Designing a small helical binder for a DUF4276 family protein

A binder at this site has to cover greasy and charged chemistry together. The target, a DUF4276 family protein from Aquicella siphonis, presents a helical stretch and neighbouring strands where hydrophobic side chains lie among acids and bases. Burying the first kind is generally favorable, while burying the second is costly without a polar partner.

Target sequence: MKFYFLLEEYSMSLFLRDLLPRLFPTFIDEEHYSLRHHDGKEDLIGAIPPFIKGIASKFEVSVIIIHDQDNKDCVQLKAEIKQLCKHSTAPVFIPIPCRELEAWYLGDPEGFSSIYQEFDKVKKKNVFRRNPDDLIKPSKIIKDYVPSFSKTDAARNMGKIINTDKNKSKSFQYFIRELKKFVQKSIKIN

Starting binder, 63 residues: MFDPEKLKELLKEAEELIDSFPEGSSAKLMGEDVLNAFKKHELEEPDEDDVKEFIDYLKKKRQ

In silico complex, binder last:
Amino acid sequence: MKFYFLLEEYSMSLFLRDLLPRLFPTFIDEEHYSLRHHDGKEDLIGAIPPFIKGIASKFEVSVIIIHDQDNKDCVQLKAEIKQLCKHSTAPVFIPIPCRELEAWYLGDPEGFSSIYQEFDKVKKKNVFRRNPDDLIKPSKIIKDYVPSFSKTDAARNMGKIINTDKNKSKSFQYFIRELKKFVQKSIKIN
Amino acid sequence: MFDPEKLKELLKEAEELIDSFPEGSSAKLMGEDVLNAFKKHELEEPDEDDVKEFIDYLKKKRQ
Repeated sequence: MKFYFLLEEYSMSLFLRDLLPRLFPTFIDEEHYSLRHHDGKEDLIGAIPPFIKGIASKFEVSVIIIHDQDNKDCVQLKAEIKQLCKHSTAPVFIPIPCRELEAWYLGDPEGFSSIYQEFDKVKKKNVFRRNPDDLIKPSKIIKDYVPSFSKTDAARNMGKIINTDKNKSKSFQYFIRELKKFVQKSIKIN
Repeated sequence: MFDPEKLKELLKEAEELIDSFPEGSSAKLMGEDVLNAFKKHELEEPDEDDVKEFIDYLKKKRQ
């Protein structure tokens, strides 16, 4: 059994590359799972049909499709992806993780402060004390207060250290829980 | 659309497109995975239209 992660953007690939070994210590990159990032929503959608018809219908694989979301596009995008996958014989998991990956980082403010000292000075501001899942564009908000913030740098570092047990983001707690369930269910077939 | 020579030509075109991607890139790795799956049709022969759809995706990706 091999797990394919089809990802809307590069940052999620970087984040998962270091997070997945922490969640599944026996997993080896490109042996037990493959991370395949795309250049946005349209690229991800375009890649799904040839992937389903080529790989997911012919081999023992399980597929995780992770897309970024906003309020409106999220519902339509998930429905479209489910339709593209409706004839897949492989198990498909389409988590609804968060508005942006950065909401998950803000769910662990102490961890995020350890990467960006500039954030330690502003983490008590009202905007960062709110529920991170309620922020519309957390990446933009972070950049306004933390000039050194970089999406790829943050993803690389937070994947290594983000607290998976205590995180204020309910969408992150959901993602971790449901991913573990999906993987466990798929492994017992293996 | 069960023309073996046409299918062979399409698979070669897909291979050439994939070869143009940077080594180690996500696009190249995914392209190689899908191409190899289409070539390995011991259980089910790939539909010519499915390979054309894959080629169209690869062309967009190269741009």

All structures and binding outcomes here are computed, not measured. Each variant carries substitutions in the binder and is compared with the parent sequence, the best design up to that point.

Q: The M30→S + D33→L variant and the parent sequence bind about equally. True or false?

A: False; predicted binding is far worse. In the binder's second helix, M30 packs against target L6, R36, A47 and F51, whereas serine only hydrogen-bonds to R36. L33 touches target Y4 and I55 but gives up aspartate's hydrogen bond to Y4 and salt bridge with R36. Lost hydrophobic burial and lost charge pairing may both contribute.

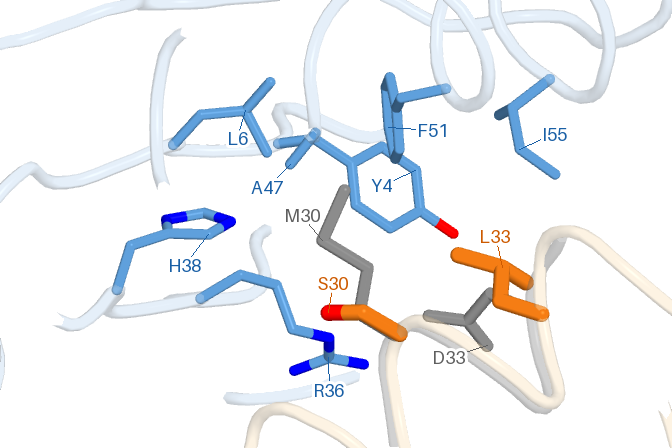
M30→S and D33→L near target Y4, R36 and F51, with old side chains gray, new ones orange and target residues blue. Throughout, dashed lines are the polar contacts of just the one model drawn; the description keeps to bonds found in a majority of the models.

Q: Does D33→R + K40→P + F54→T loosen the binder's hold?

A: Yes, the predicted hold is far weaker, with no reliable placement on the target. Arginine would put a positive charge beside target R36. Proline could distort the second helix where K40 meets target F59, and threonine removes the third-helix ring that rests on target P50.

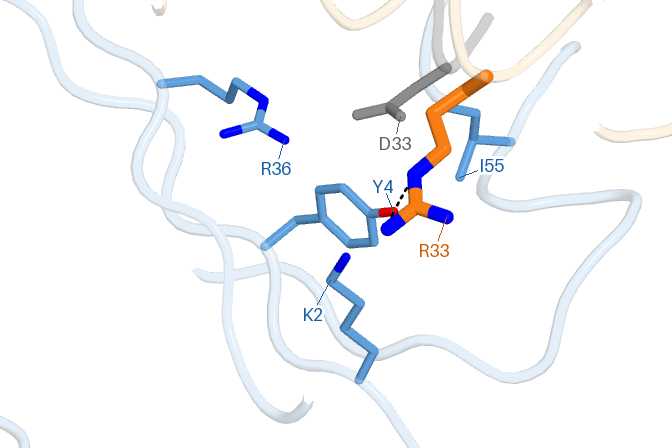
D33→R with target K2, Y4, R36 and I55.

Q: Good or bad for binding: L7→I + M30→Y?

A: Very good, by prediction, and this becomes the parent sequence. Y30 keeps methionine's contacts with target A47 and F51, trades L6 and R36 for H38, and hydrogen-bonds to the A47 backbone. Nearby, binder V34 shifts from target I55 to P50 and F51. A ring with a polar tip plausibly suits this partly greasy spot. Position 7, in the first helix, has no lasting target contact either way, so tyrosine is the likelier cause, though it is not tested alone.

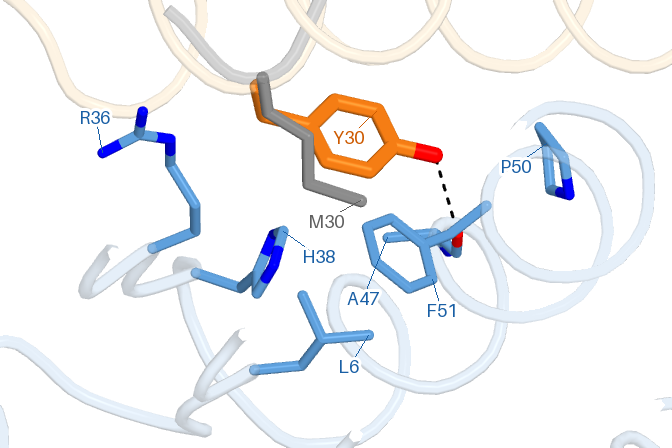
M30→Y with target H38, A47, P50 and F51.

Q: Does L29→Q + D50→W improve binding?

A: No, the prediction is a large regression. Second-helix position 29 still lies against target R36. In the third helix, tryptophan touches target K53 but cannot pair with its charge as aspartate can, and binder E44 loses its salt bridge with target K58. Poorer pairing with these lysines may be part of the cost.

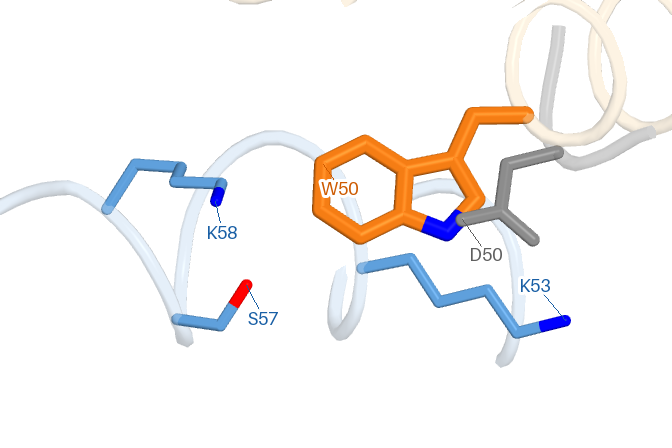
D50→W with target K53, S57 and K58.

Q: The Y30→M + H41→R variant binds about as well as its parent. True or false?

A: False; it is predicted to bind worse. Methionine returns to target L6 and R36, losing H38 and the hydrogen bond to A47. In the loop after the second helix, R41 hydrogen-bonds to the backbone of target K53 and G54 but leaves F59, which histidine touches. The result fits a preference for tyrosine at 30, although arginine may share the blame.

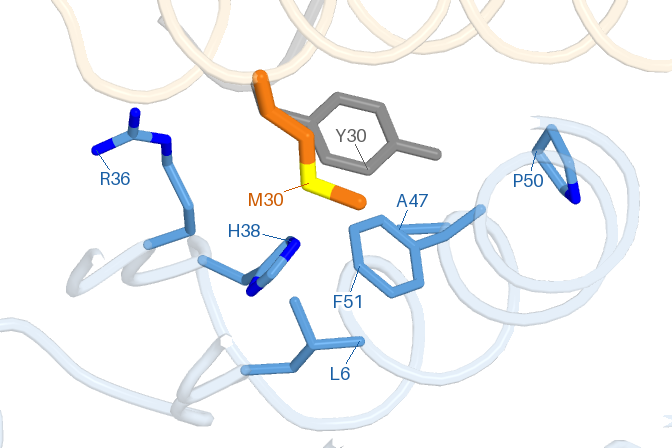
Y30→M with target L6, R36, H38, A47 and F51.

Q: Does Y30→V + Y57→R weaken the hold on the target?

A: Yes, greatly in the model, which settles on no dependable pose. In the parent's third helix, Y57 hydrogen-bonds to target H38 and D43 and lies over G46 and A47. Valine is short and flexible arginine lacks a ring, so the variant probably loses close packing on both sides of target A47.

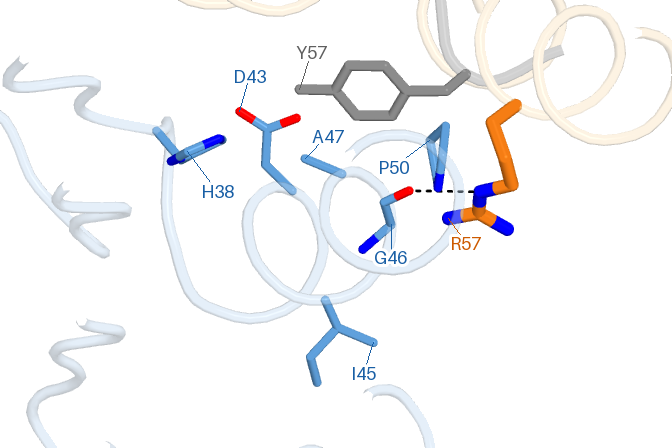
Y57→R with target H38, D43, G46 and A47.

Q: Good or bad for binding: D33→Y + A37→K + K61→G?

A: Very bad, as predicted, and the bound position is uncertain. The substitutions remove the salt bridges from D33 to target R36 and from third-helix K61 to target D39 and D43. Lysine also puts a long, charged chain where second-helix A37 fits against target I55 and F59. Any of these could be responsible.

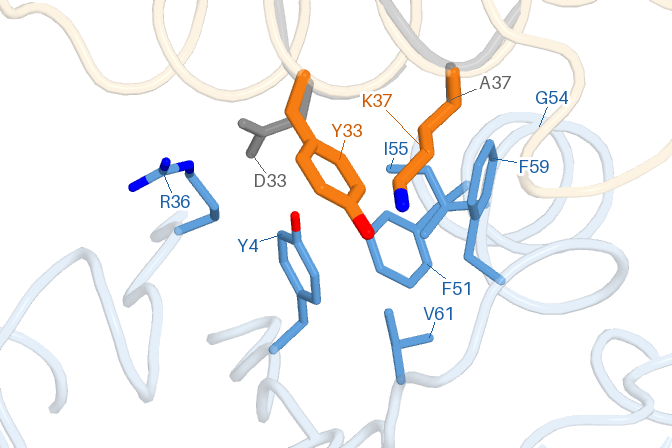
D33→Y and A37→K, overlaid on the parent's pose, with target Y4, R36, I55 and F59.

Q: Is F38→Y + H41→Q + E42→P an improvement?

A: Yes, a predicted improvement, and it is carried forward as the parent sequence. In the second helix, Y38 stays on target G54 but drops phenylalanine's contact with K53. Q41 keeps target F59 and hydrogen-bonds to K58, a natural pairing for a neutral amide. Position 42 has no persistent contact before or after, though proline may stiffen the loop. Binder S26 also gains a hydrogen bond to target H37. The credit cannot be divided among the substitutions.

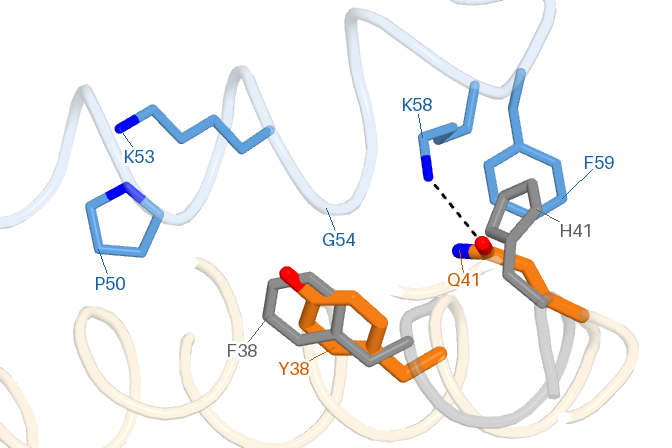
F38→Y and H41→Q with target K53, G54, K58 and F59.

Q: The L29→Q + Y38→E + P46→R variant matches its parent in binding. True or false?

A: False; computed binding is worse. Q29 retains the contact with target R36, and loop position 46 stays clear of the target. E38 only grazes target G54 and K58. Glycine leaves a flat patch that a ring can cover, so losing tyrosine is a plausible cause.

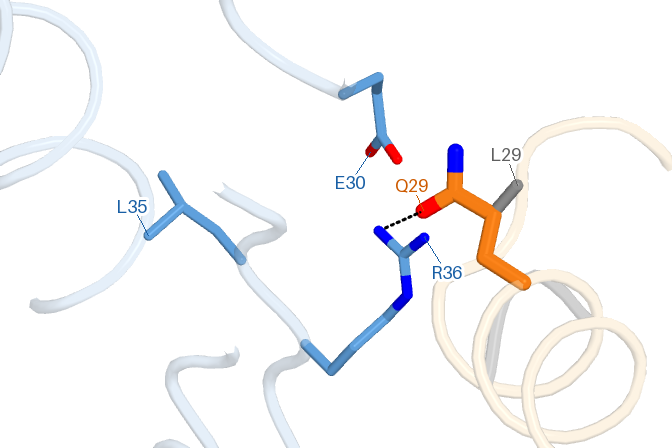
L29→Q with target E30, L35 and R36.

Q: Does S26→N + A37→G + E53→N reduce the binder's grip?

A: Yes, the modelled grip is weaker. N26, in the second helix, preserves serine's hydrogen bonds to target H37 and adds contact with R36. The likelier costs lie elsewhere: glycine hardly reaches target I55 and F59 and tends to destabilize helices, while third-helix N53 forfeits glutamate's salt bridge with target K53.

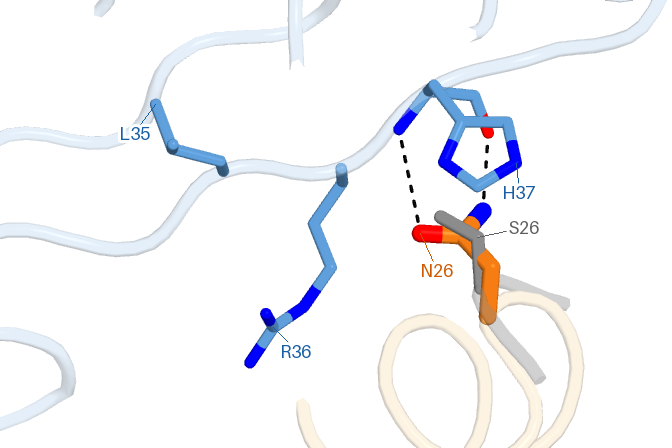
S26→N with target L35, R36 and H37.

Q: Good or bad for binding: Y30→W + K40→Y + Y57→D?

A: The prediction is very bad, with no credible docked arrangement. Tryptophan is bulkier than Y30 and lacks its hydroxyl, and aspartate would replace Y57's hydrogen-bonding ring with a negative charge near target D43. The effect of tyrosine at 40, where lysine touches target F59, cannot be separated from these.

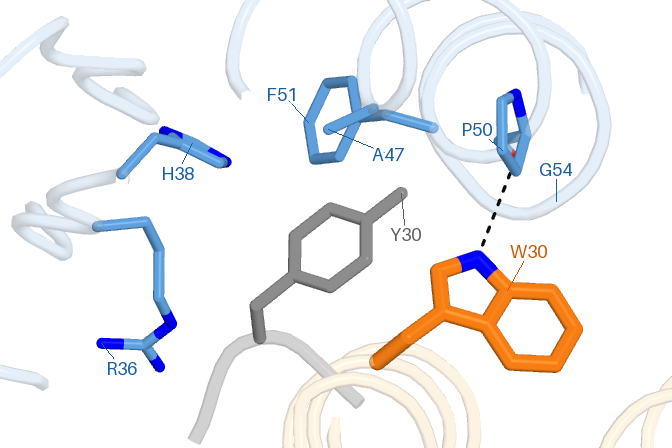
Y30→W with target R36, H38, A47 and F51.

Q: Does A37→G + D50→E + F54→D make a better binder?

A: No, predicted binding falls sharply and the binder adopts a different pose. Binder positions 37, 50 and 54 leave target I55 and F59, K53 and P50, respectively. E50 now touches target R156, while D54 pairs with R156 and hydrogen-bonds to target Y10. Stripping away hydrophobic contact may make the original site less attractive, and the new polar contacts do not appear to compensate.

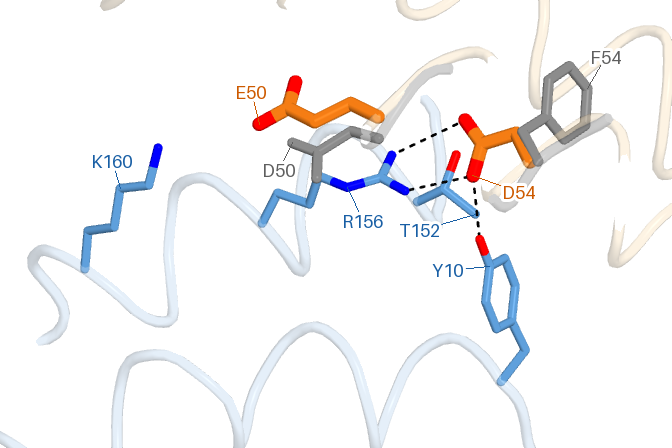
D50→E and F54→D with target Y10, T152, R156 and K160, the parent overlaid on the variant's pose.

Q: The S26→R + D33→M + K61→Y variant and its parent bind about equally. True or false?

A: False; it is expected to bind far worse, and no pose is trustworthy. Methionine and tyrosine cannot form the salt bridges that D33 makes with target R36 and K61 makes with target D39 and D43. Arginine may also crowd the spot where serine bonds to target H37.

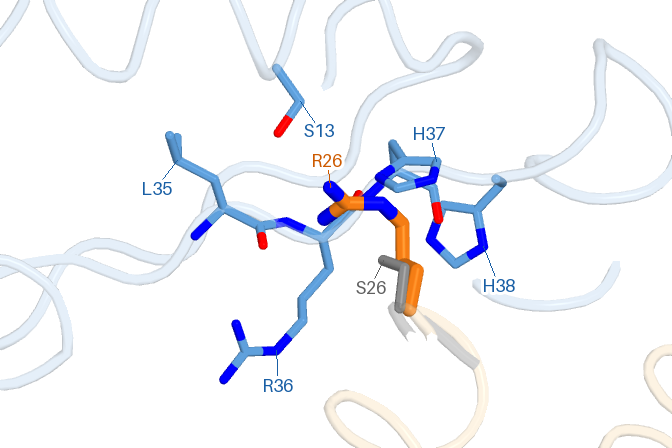
S26→R, overlaid on the parent's pose, with target R36, H37 and H38.

Q: Does Y38→W + Q41→H weaken the hold?

A: Yes, the predicted hold is much weaker. Tryptophan still covers target G54, but H41 keeps neither of glutamine's contacts with target K58 and F59. Histidine does reach both in an earlier parent, so the larger ring may be displacing the loop. The contacts do not fully explain the size of the drop.

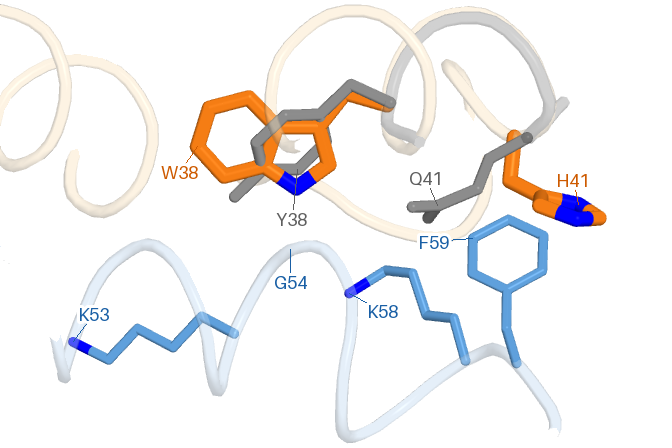
Y38→W and Q41→H with target G54, K58 and F59.

Q: Good or bad for binding: L29→K + Q41→I?

A: Neither, in the prediction, so the parent sequence stays. Like leucine, K29 lies against target R36, despite their matching charges. I41 packs on target K58 and F59 without glutamine's hydrogen bond, suggesting that nonpolar contact can also serve here.

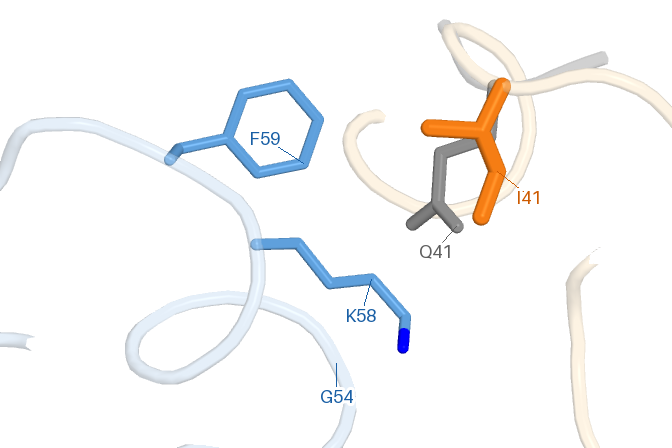
Q41→I with target G54, K58 and F59.

Q: Does L29→M + P46→N improve binding?

A: No; predicted binding is about the same, and the parent is kept. Methionine takes over leucine's contact with target R36, and position 46 remains off the interface. Target K58 exchanges its hydrogen bond with binder Q41 for a salt bridge with binder D47, perhaps an even trade.

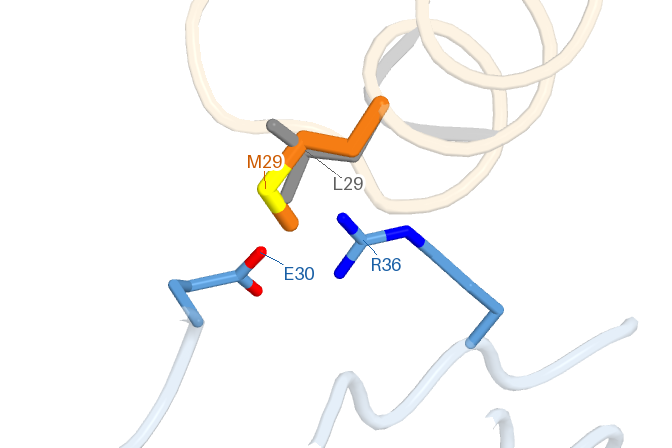
L29→M with target E30 and R36.

Q: The Y38→I + F54→L variant binds about as well as its parent. True or false?

A: False; modelled binding is worse. I38 only brushes target G54, L54 scarcely meets target P50, and binder K40 and Q41 lose target F59. Both new side chains are hydrophobic, which suggests that the reach and flat faces of the rings matter.

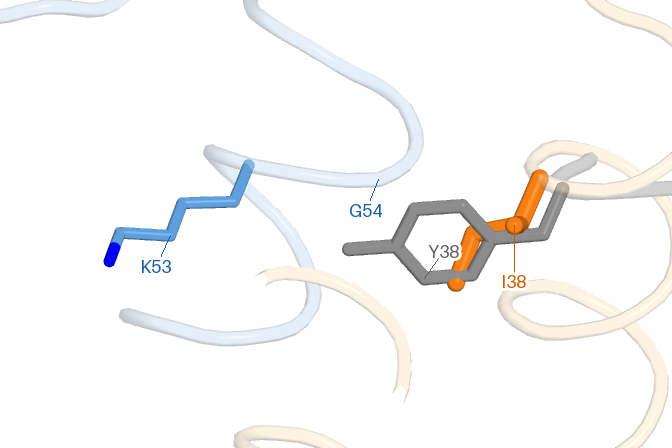
Y38→I with target K53 and G54.

The best design overall carries L7→I + M30→Y + F38→Y + H41→Q + E42→P. It is predicted to bind far better than the starting design, with a confidently modelled interface.

Final sequence: MFDPEKIKELLKEAEELIDSFPEGSSAKLYGEDVLNAYKKQPLEEPDEDDVKEFIDYLKKKRQ

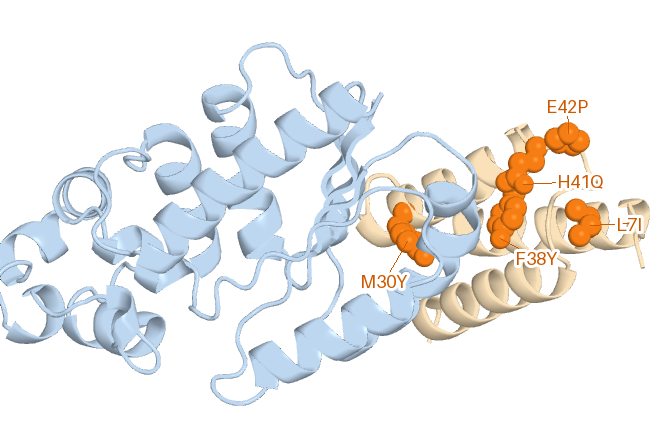
The final complex, with the target pale blue, the binder pale orange and side chains that differ from the start as orange spheres.

For this target, the predictions favor aromatic rings along its helical face: tyrosines at binder positions 30 and 57, packing around target A47 and H38 while making hydrogen bonds, Y38 over target G54, and F54 on target P50. They also favor keeping small A37 against target I55 and F59, and S26 bonded to target H37.

Around that core, the favored design sets D33 against target R36, D50 and E53 near target K53, and K61 against target D39 and D43. Position 41 accepts glutamine or isoleucine beside target K58 and F59, and position 29 tolerates leucine, methionine or lysine. The predictions disfavor variants that remove the charge pairs, replace the rings with nonaromatic side chains, or put tryptophan at 30, 38 or 50 or glycine at 37. Because every variant combines substitutions, these preferences for individual positions remain inferences.